Biochemist: Which surface of the target, a bacterial bile acid 7-alpha dehydratase, does this antibody Fv cover?

Target sequence: MAFDLEAAEQIRQQKAKYCRYVDTKQFDAWEGIFKPDAKITFYNLDNSVMAEFNSIAELSAMSRRLFANAQTIHQTHNSEIEFKSATEATAIWSMEDWHIYAAKDGNPSKTMHGYGFYHEKWERINNDWRLARLELRRNILTYT

Starting Fv: VH: EVQLVQSGAEVKKPGASVKVSCKASGYFTYAEYIYWVRQAPGQGLEWIGEIQPAFKIINFNEKFKSRATLTVDTSTSTAYLELSSLRSEDTAVYYCARLALEIYWGQGTLVTVSS VL: DIQMTQSPSSLSASVGDRVTITCKASQNIYRVVAWFQQKPGKAPKGLIRSSSVLNSGVPSRFSGSGSGTDFTLTISSLQPEDFATYYCQQGLFDFLTFGQGTKVEIK

Structural biologist: It covers a helix carrying Glu58, Arg65 and Leu66, neighbouring strands bearing Phe42, Met50, Tyr101, Met112, Arg138 and Tyr143, and nearby loops. All structures and binding effects here are computed predictions, not experimental measurements. Binder residues are marked HC or LC for heavy or light chain, and unmarked residues are the target's. Numbering runs sequentially along each chain.

Biochemist: Does HC Tyr30Leu make the antibody bind better?

Structural biologist: No, predicted binding is far worse. In the first HC loop, the tyrosine lies against Phe42, Met50, Leu66, Met112 and Arg138, and hydrogen-bonds to that arginine. The leucine variant cannot be placed reliably, so I can only infer that the ring, the hydroxyl or both are missed.

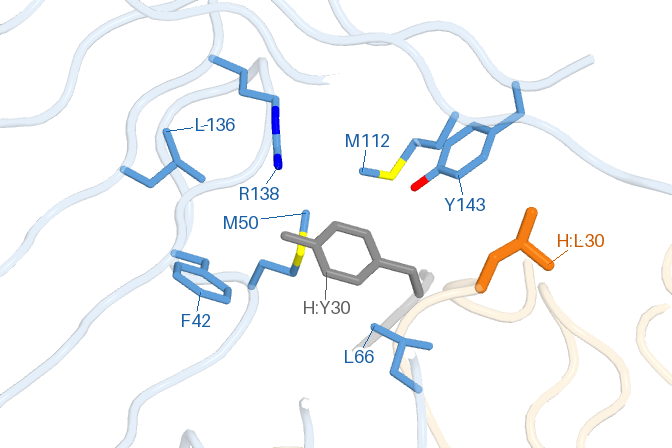
HC Tyr30Leu, overlaid on the earlier pose, with the old side chain gray, the new one orange, and target residues including Phe42, Met50 and Arg138 blue. Each close-up shows one of several predicted models, with close polar atoms joined by dashes; some don't hold up in repeat predictions, and the text doesn't count them.

Biochemist: If we make HC Ala54Val in the starting design, do we lose affinity?

Structural biologist: No, the prediction is a large gain, and this becomes the running best. Alanine, in the second HC loop, only grazes Lys110, whereas valine rests against Tyr143. Its extra methyl groups probably bury more of that aromatic surface, outweighing a lost contact between HC Tyr30 and Leu66.

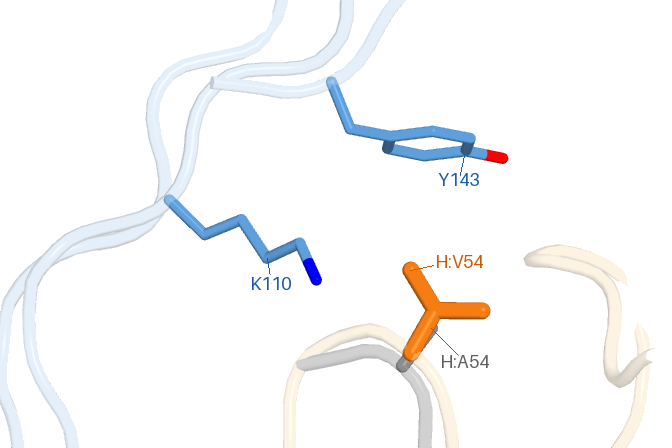
HC Ala54Val beside target Lys110 and Tyr143.

Biochemist: Would ordering HC Tyr33Trp on top of that give me a better binder?

Structural biologist: Yes, a better one is predicted, so the swap joins the running best. Both rings sit against Arg65, and the broader indole may offer its positive charge a better stacking surface. The gain comes even though the LC Gly91 backbone loses its hydrogen bond to that arginine.

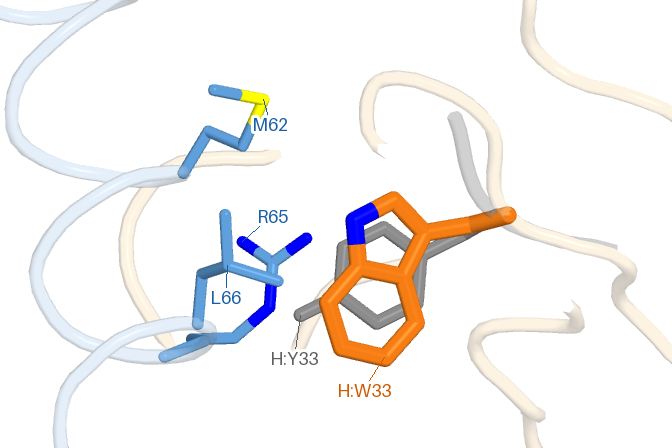
HC Tyr33Trp with target Met62, Arg65 and Leu66.

Biochemist: Does combining HC Tyr30Ile, HC Lys56Arg, LC Ser50Thr and LC Gly91Ser improve complementarity?

Structural biologist: No, modelled binding worsens sharply. HC Ile30 keeps Met50 and Met112 and reaches Tyr143, but gives up Phe42 and Arg138. LC Thr50 trades hydrogen bonds to Asn54 and Glu58 for contact with Ala57, HC Arg56 loosens from Asn107, and LC Ser91 gains a backbone hydrogen bond to Arg65. The binder also shifts, and no single swap can take the blame.

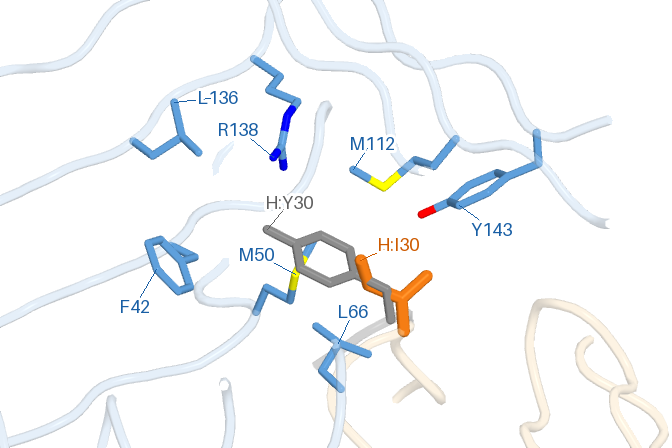
HC Tyr30Ile among target Phe42, Met50, Met112, Arg138 and Tyr143.

Biochemist: How would HC Phe55Ser change the interaction?

Structural biologist: It is expected to weaken it greatly. The phenylalanine nestles among Leu66, Tyr101, Lys110, Met112 and Tyr143. A small polar serine would presumably leave that largely hydrophobic patch unfilled, although the variant yields no trustworthy structure to inspect.

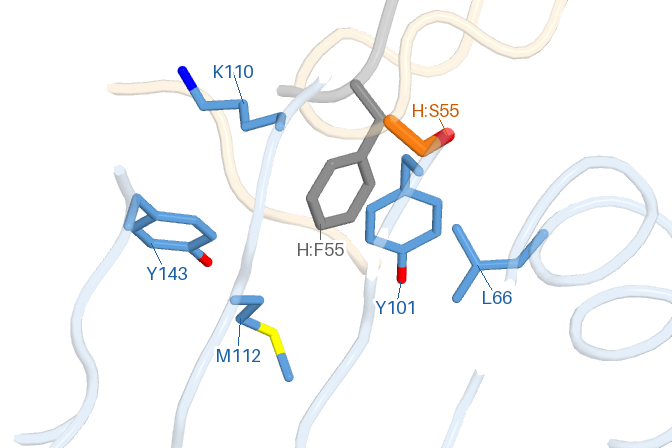
HC Phe55Ser with target Leu66, Tyr101, Lys110, Met112 and Tyr143.

Biochemist: Does a round of HC Phe55Trp, HC Lys56Tyr, LC Ser50Gly and LC Leu92Ile make it bind better?

Structural biologist: No, it is predicted to bind much worse. HC Trp55 stays on the patch but loses Lys110, and LC Gly50 lacks the serine's hydrogen bonds. HC Tyr56 still meets Asn107, while LC Ile92 remains peripheral. Elsewhere, packing is lost between HC Thr29 and Met50 and between HC Tyr30 and Arg138. Any of these losses could contribute.

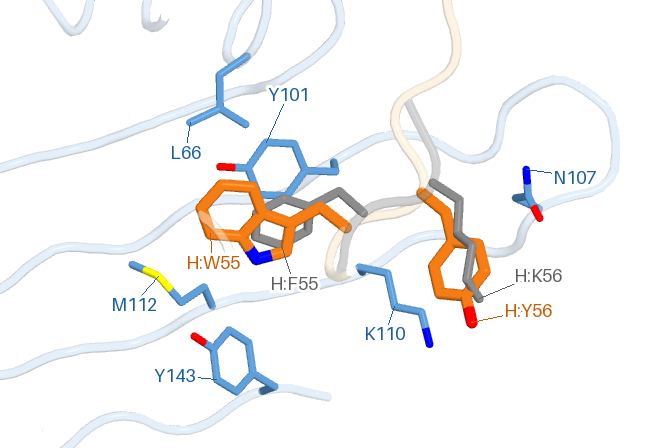
HC Phe55Trp and HC Lys56Tyr near target Tyr101, Asn107, Lys110 and Met112.

Biochemist: If we make LC Leu92Gly, do we lose affinity?

Structural biologist: No, computed affinity is about the same, and the running best keeps its leucine. That residue, in the third LC loop, only brushes Ala57, Ala61 and Arg65, and glycine still skims the latter two. The side chain seems to contribute little.

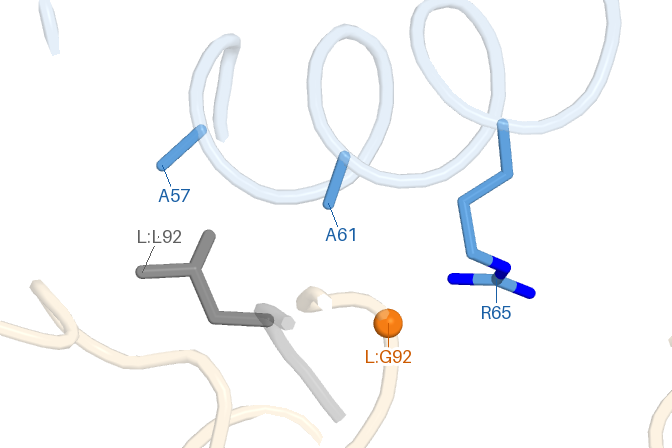
LC Leu92Gly with target Ala57, Ala61 and Arg65.

Biochemist: Would HC Ala100Pro give me a better binder than I have now?

Structural biologist: No, an equivalent one by prediction, so it is not carried forward. Alanine, in the third HC loop, makes no consistent contact. Proline reaches Phe53, and LC Leu92 settles against Ala57. The contacts don't explain why this brings no benefit.

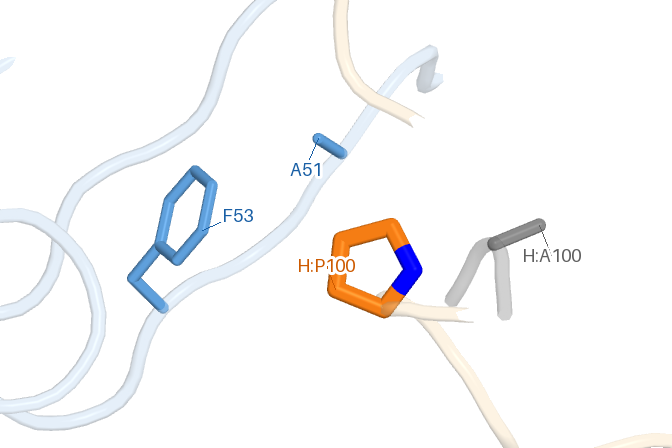
HC Ala100Pro near target Ala51 and Phe53, with the old binder overlaid on the new pose.

Biochemist: Does LC Ser50Tyr improve the fit at the interface?

Structural biologist: No, modelled binding becomes far worse. The serine, in the second LC loop, hydrogen-bonds to Asn54 and Glu58. Tyrosine leans on Ala57 and Glu58 but makes neither bond, probably because its hydroxyl sits too far from the backbone.

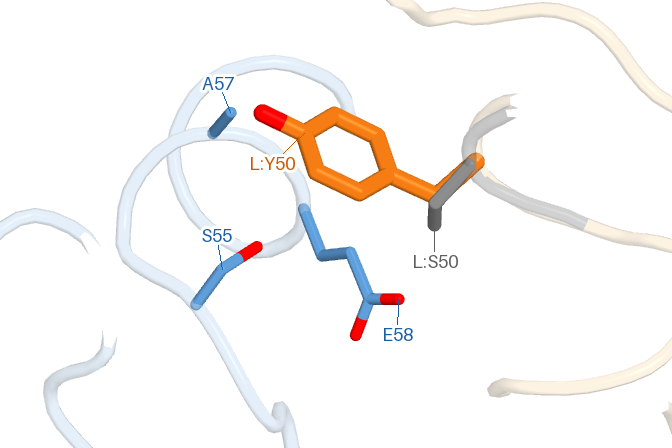
LC Ser50Tyr near target Ser55, Ala57 and Glu58, with the old binder overlaid on the new pose.

Biochemist: How would HC Val54Asn, HC Phe55Ile, HC Leu101Val and LC Gly91Tyr together change the interaction?

Structural biologist: They are predicted to weaken it. HC Asn54 lets go of Tyr143, HC Ile55 retains only Tyr101, and HC Val101 hardly reaches Glu52, where leucine rests. LC Tyr91 adds a hydrogen bond to Glu58, apparently too little to repay the lost packing, though the individual effects cannot be separated.

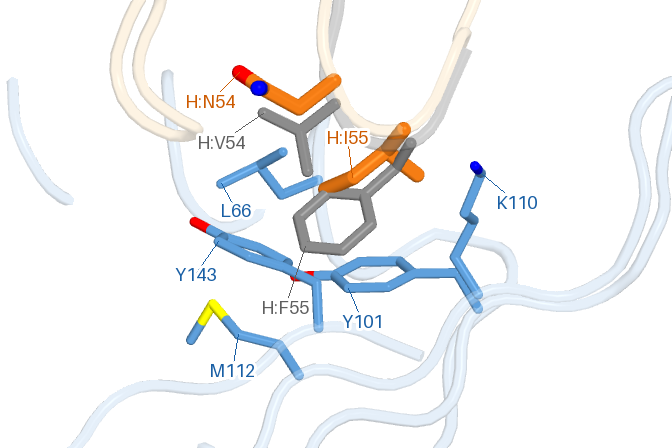
HC Phe55Ile and HC Val54Asn with target Tyr101, Lys110, Met112 and Tyr143.

Biochemist: Does HC Trp33Gln make it bind better?

Structural biologist: No, computed binding is much worse. Glutamine scarcely meets Arg65, the binder moves, and the salt bridge from HC Glu50 to Arg65 disappears. HC Gln52 and HC Phe55 also leave Leu66. Since both tyrosine and tryptophan lie against the arginine, an aromatic face here probably steadies the arrangement.

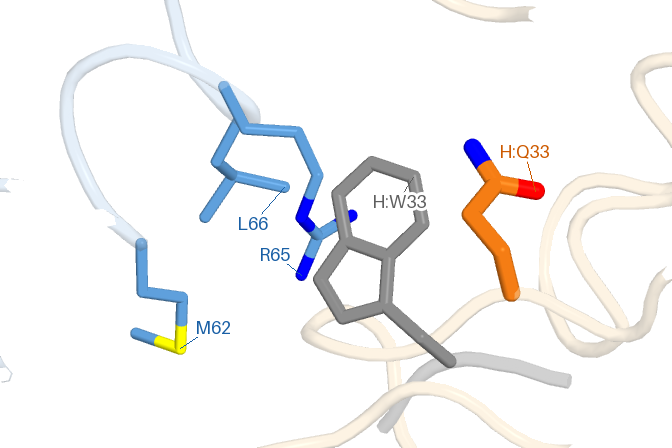
HC Trp33Gln beside target Met62, Arg65 and Leu66.

Biochemist: If we make HC Glu50Lys, do we lose affinity?

Structural biologist: Yes, predicted affinity falls steeply. The salt bridge to Arg65 is gone, and lysine finds no lasting partner. The binder repositions, picking up contacts through HC Tyr27 and HC Tyr30 while HC Gln52 and HC Phe55 lose Leu66. Replacing an attraction to Arg65 with a like charge is the likely cause.

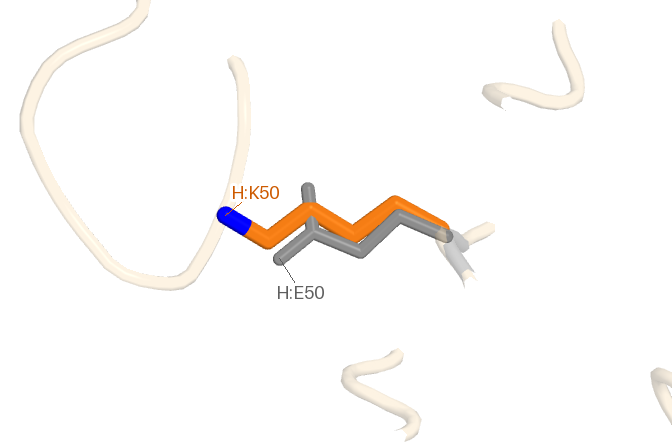
HC Glu50Lys, with the old binder overlaid on the new pose and no target residue near enough to draw.

Biochemist: Would ordering HC Ile58Leu, LC Gly91Ser, LC Phe93Ser and LC Asp94Glu together give me a better binder?

Structural biologist: Yes, a better binder is predicted, and all four enter the running best. LC Glu94 lies against Arg65, whereas aspartate has no stable contact. HC Leu58 stays on the fringe of Asp105, and both serines touch Arg65 only lightly. The longer acid plausibly suits the arginine, but no salt bridge appears, and this round isolates none of the swaps.

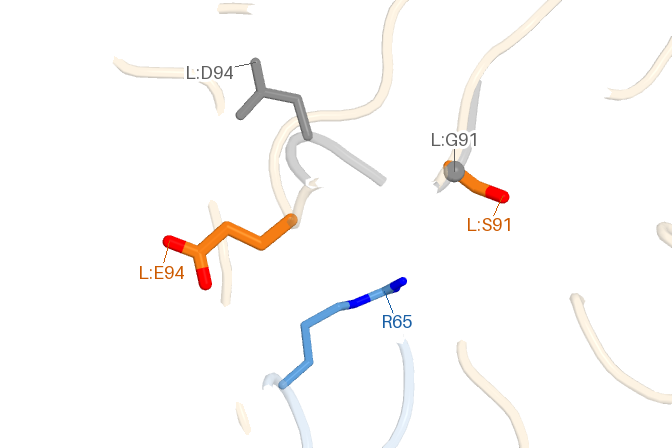
LC Gly91Ser and LC Asp94Glu beside target Arg65.

Biochemist: Do HC Tyr30Val, HC Ala31Lys, HC Leu58Val and LC Ser50Phe improve complementarity?

Structural biologist: No, expected binding worsens greatly. No dependable placement emerges, so the new contacts are unknown. The set removes the hydroxyls of HC Tyr30 and LC Ser50, both hydrogen-bonding residues, and puts a charge where HC Ala31 meets Met50. Each could hurt, while HC Leu58 has little contact to lose.

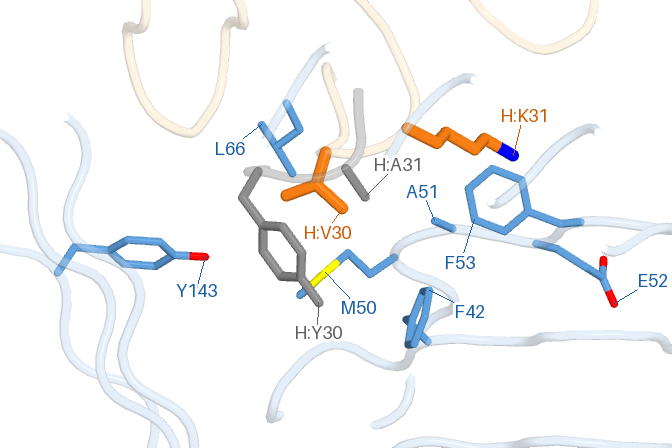
HC Tyr30Val and HC Ala31Lys with target Phe42, Met50, Glu52 and Tyr143.

Biochemist: How would HC Trp33Arg, HC Val54Leu, HC Ile57Glu and LC Ser50Asn change the interaction?

Structural biologist: They would weaken it severely, by prediction, and the bound arrangement is uncertain. Judging from the old contacts, arginine could repel Arg65, and glutamate brings a charge to where HC Ile57 covers Leu66 and Tyr101. The other swaps could disturb contacts with Tyr143, Asn54 and Glu58.

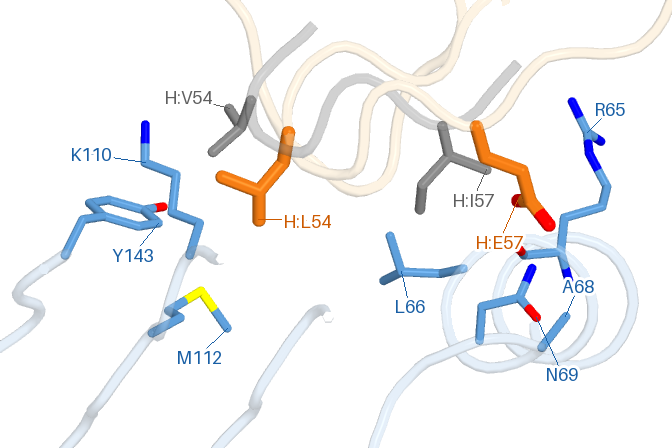
HC Ile57Glu and HC Val54Leu, overlaid on the earlier pose, near target Arg65, Leu66, Lys110 and Tyr143.

Biochemist: If we make HC Tyr30Asp, HC Tyr35Val, HC Leu58Gly and HC Leu101Thr, do we lose affinity?

Structural biologist: Yes, computed affinity drops a long way. HC Asp30 hydrogen-bonds to Tyr143 but abandons Phe42, Met50, Met112 and Arg138, and HC Val35 loses a faint contact with Arg65. The HC Gly58 backbone hydrogen-bonds to Lys104, and HC Thr101 to the backbone of Glu52. In this combination, new polar contacts seem unable to replace the lost packing.

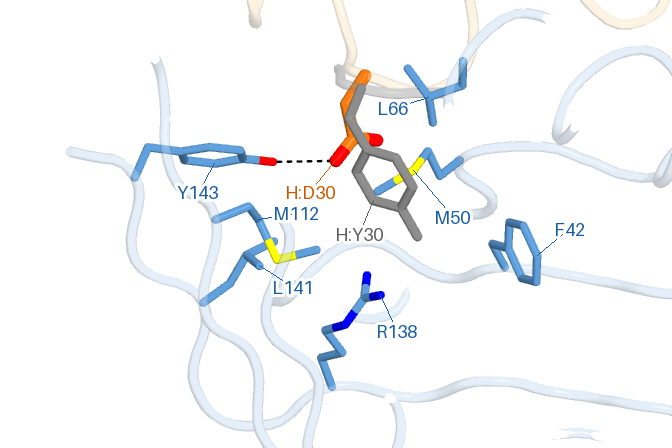
HC Tyr30Asp among target Phe42, Met50, Met112, Arg138 and Tyr143.

Biochemist: Which design comes out best overall?

Structural biologist: The one carrying HC Tyr33Trp, HC Ala54Val, HC Ile58Leu, LC Gly91Ser, LC Phe93Ser and LC Asp94Glu. It is predicted to bind far better than the start, with a confidently modelled interface.

Its sequence: VH: EVQLVQSGAEVKKPGASVKVSCKASGYFTYAEWIYWVRQAPGQGLEWIGEIQPVFKILNFNEKFKSRATLTVDTSTSTAYLELSSLRSEDTAVYYCARLALEIYWGQGTLVTVSS VL: DIQMTQSPSSLSASVGDRVTITCKASQNIYRVVAWFQQKPGKAPKGLIRSSSVLNSGVPSRFSGSGSGTDFTLTISSLQPEDFATYYCQQSLSEFLTFGQGTKVEIK

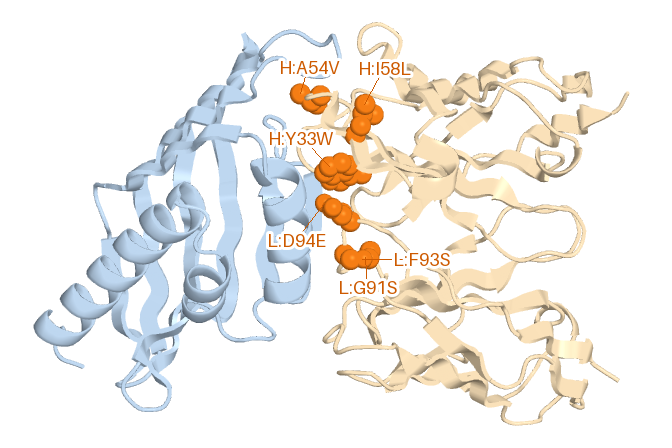
The whole final complex, with the target pale blue, the binder pale orange, and side chains that differ from the start as orange spheres.

Biochemist: So what does this target want from a binder?

Structural biologist: The predictions favor aromatic rings on its hydrophobic strand surface: HC Tyr30 over Phe42, Met50 and Met112, with a hydrogen bond to Arg138, and HC Phe55 among Leu66, Tyr101 and Tyr143. Alongside them, the compact hydrophobe HC Val54 does better than alanine.

Around Arg65, they favor the broad ring of HC Trp33 and the negative charge of HC Glu50, with LC Glu94 a possible help, supported only as part of a group. Near Asn54 and Glu58, they favor the small hydrogen-bonding LC Ser50. LC Leu92 and HC Ala100 each tolerate the one swap tested alone.

They argue against giving up the aromatic rings at HC positions 30, 33 and 55, placing a positive charge by Arg65, or putting bulk at LC position 50. Where those anchors are lost, new contacts elsewhere do not restore predicted binding.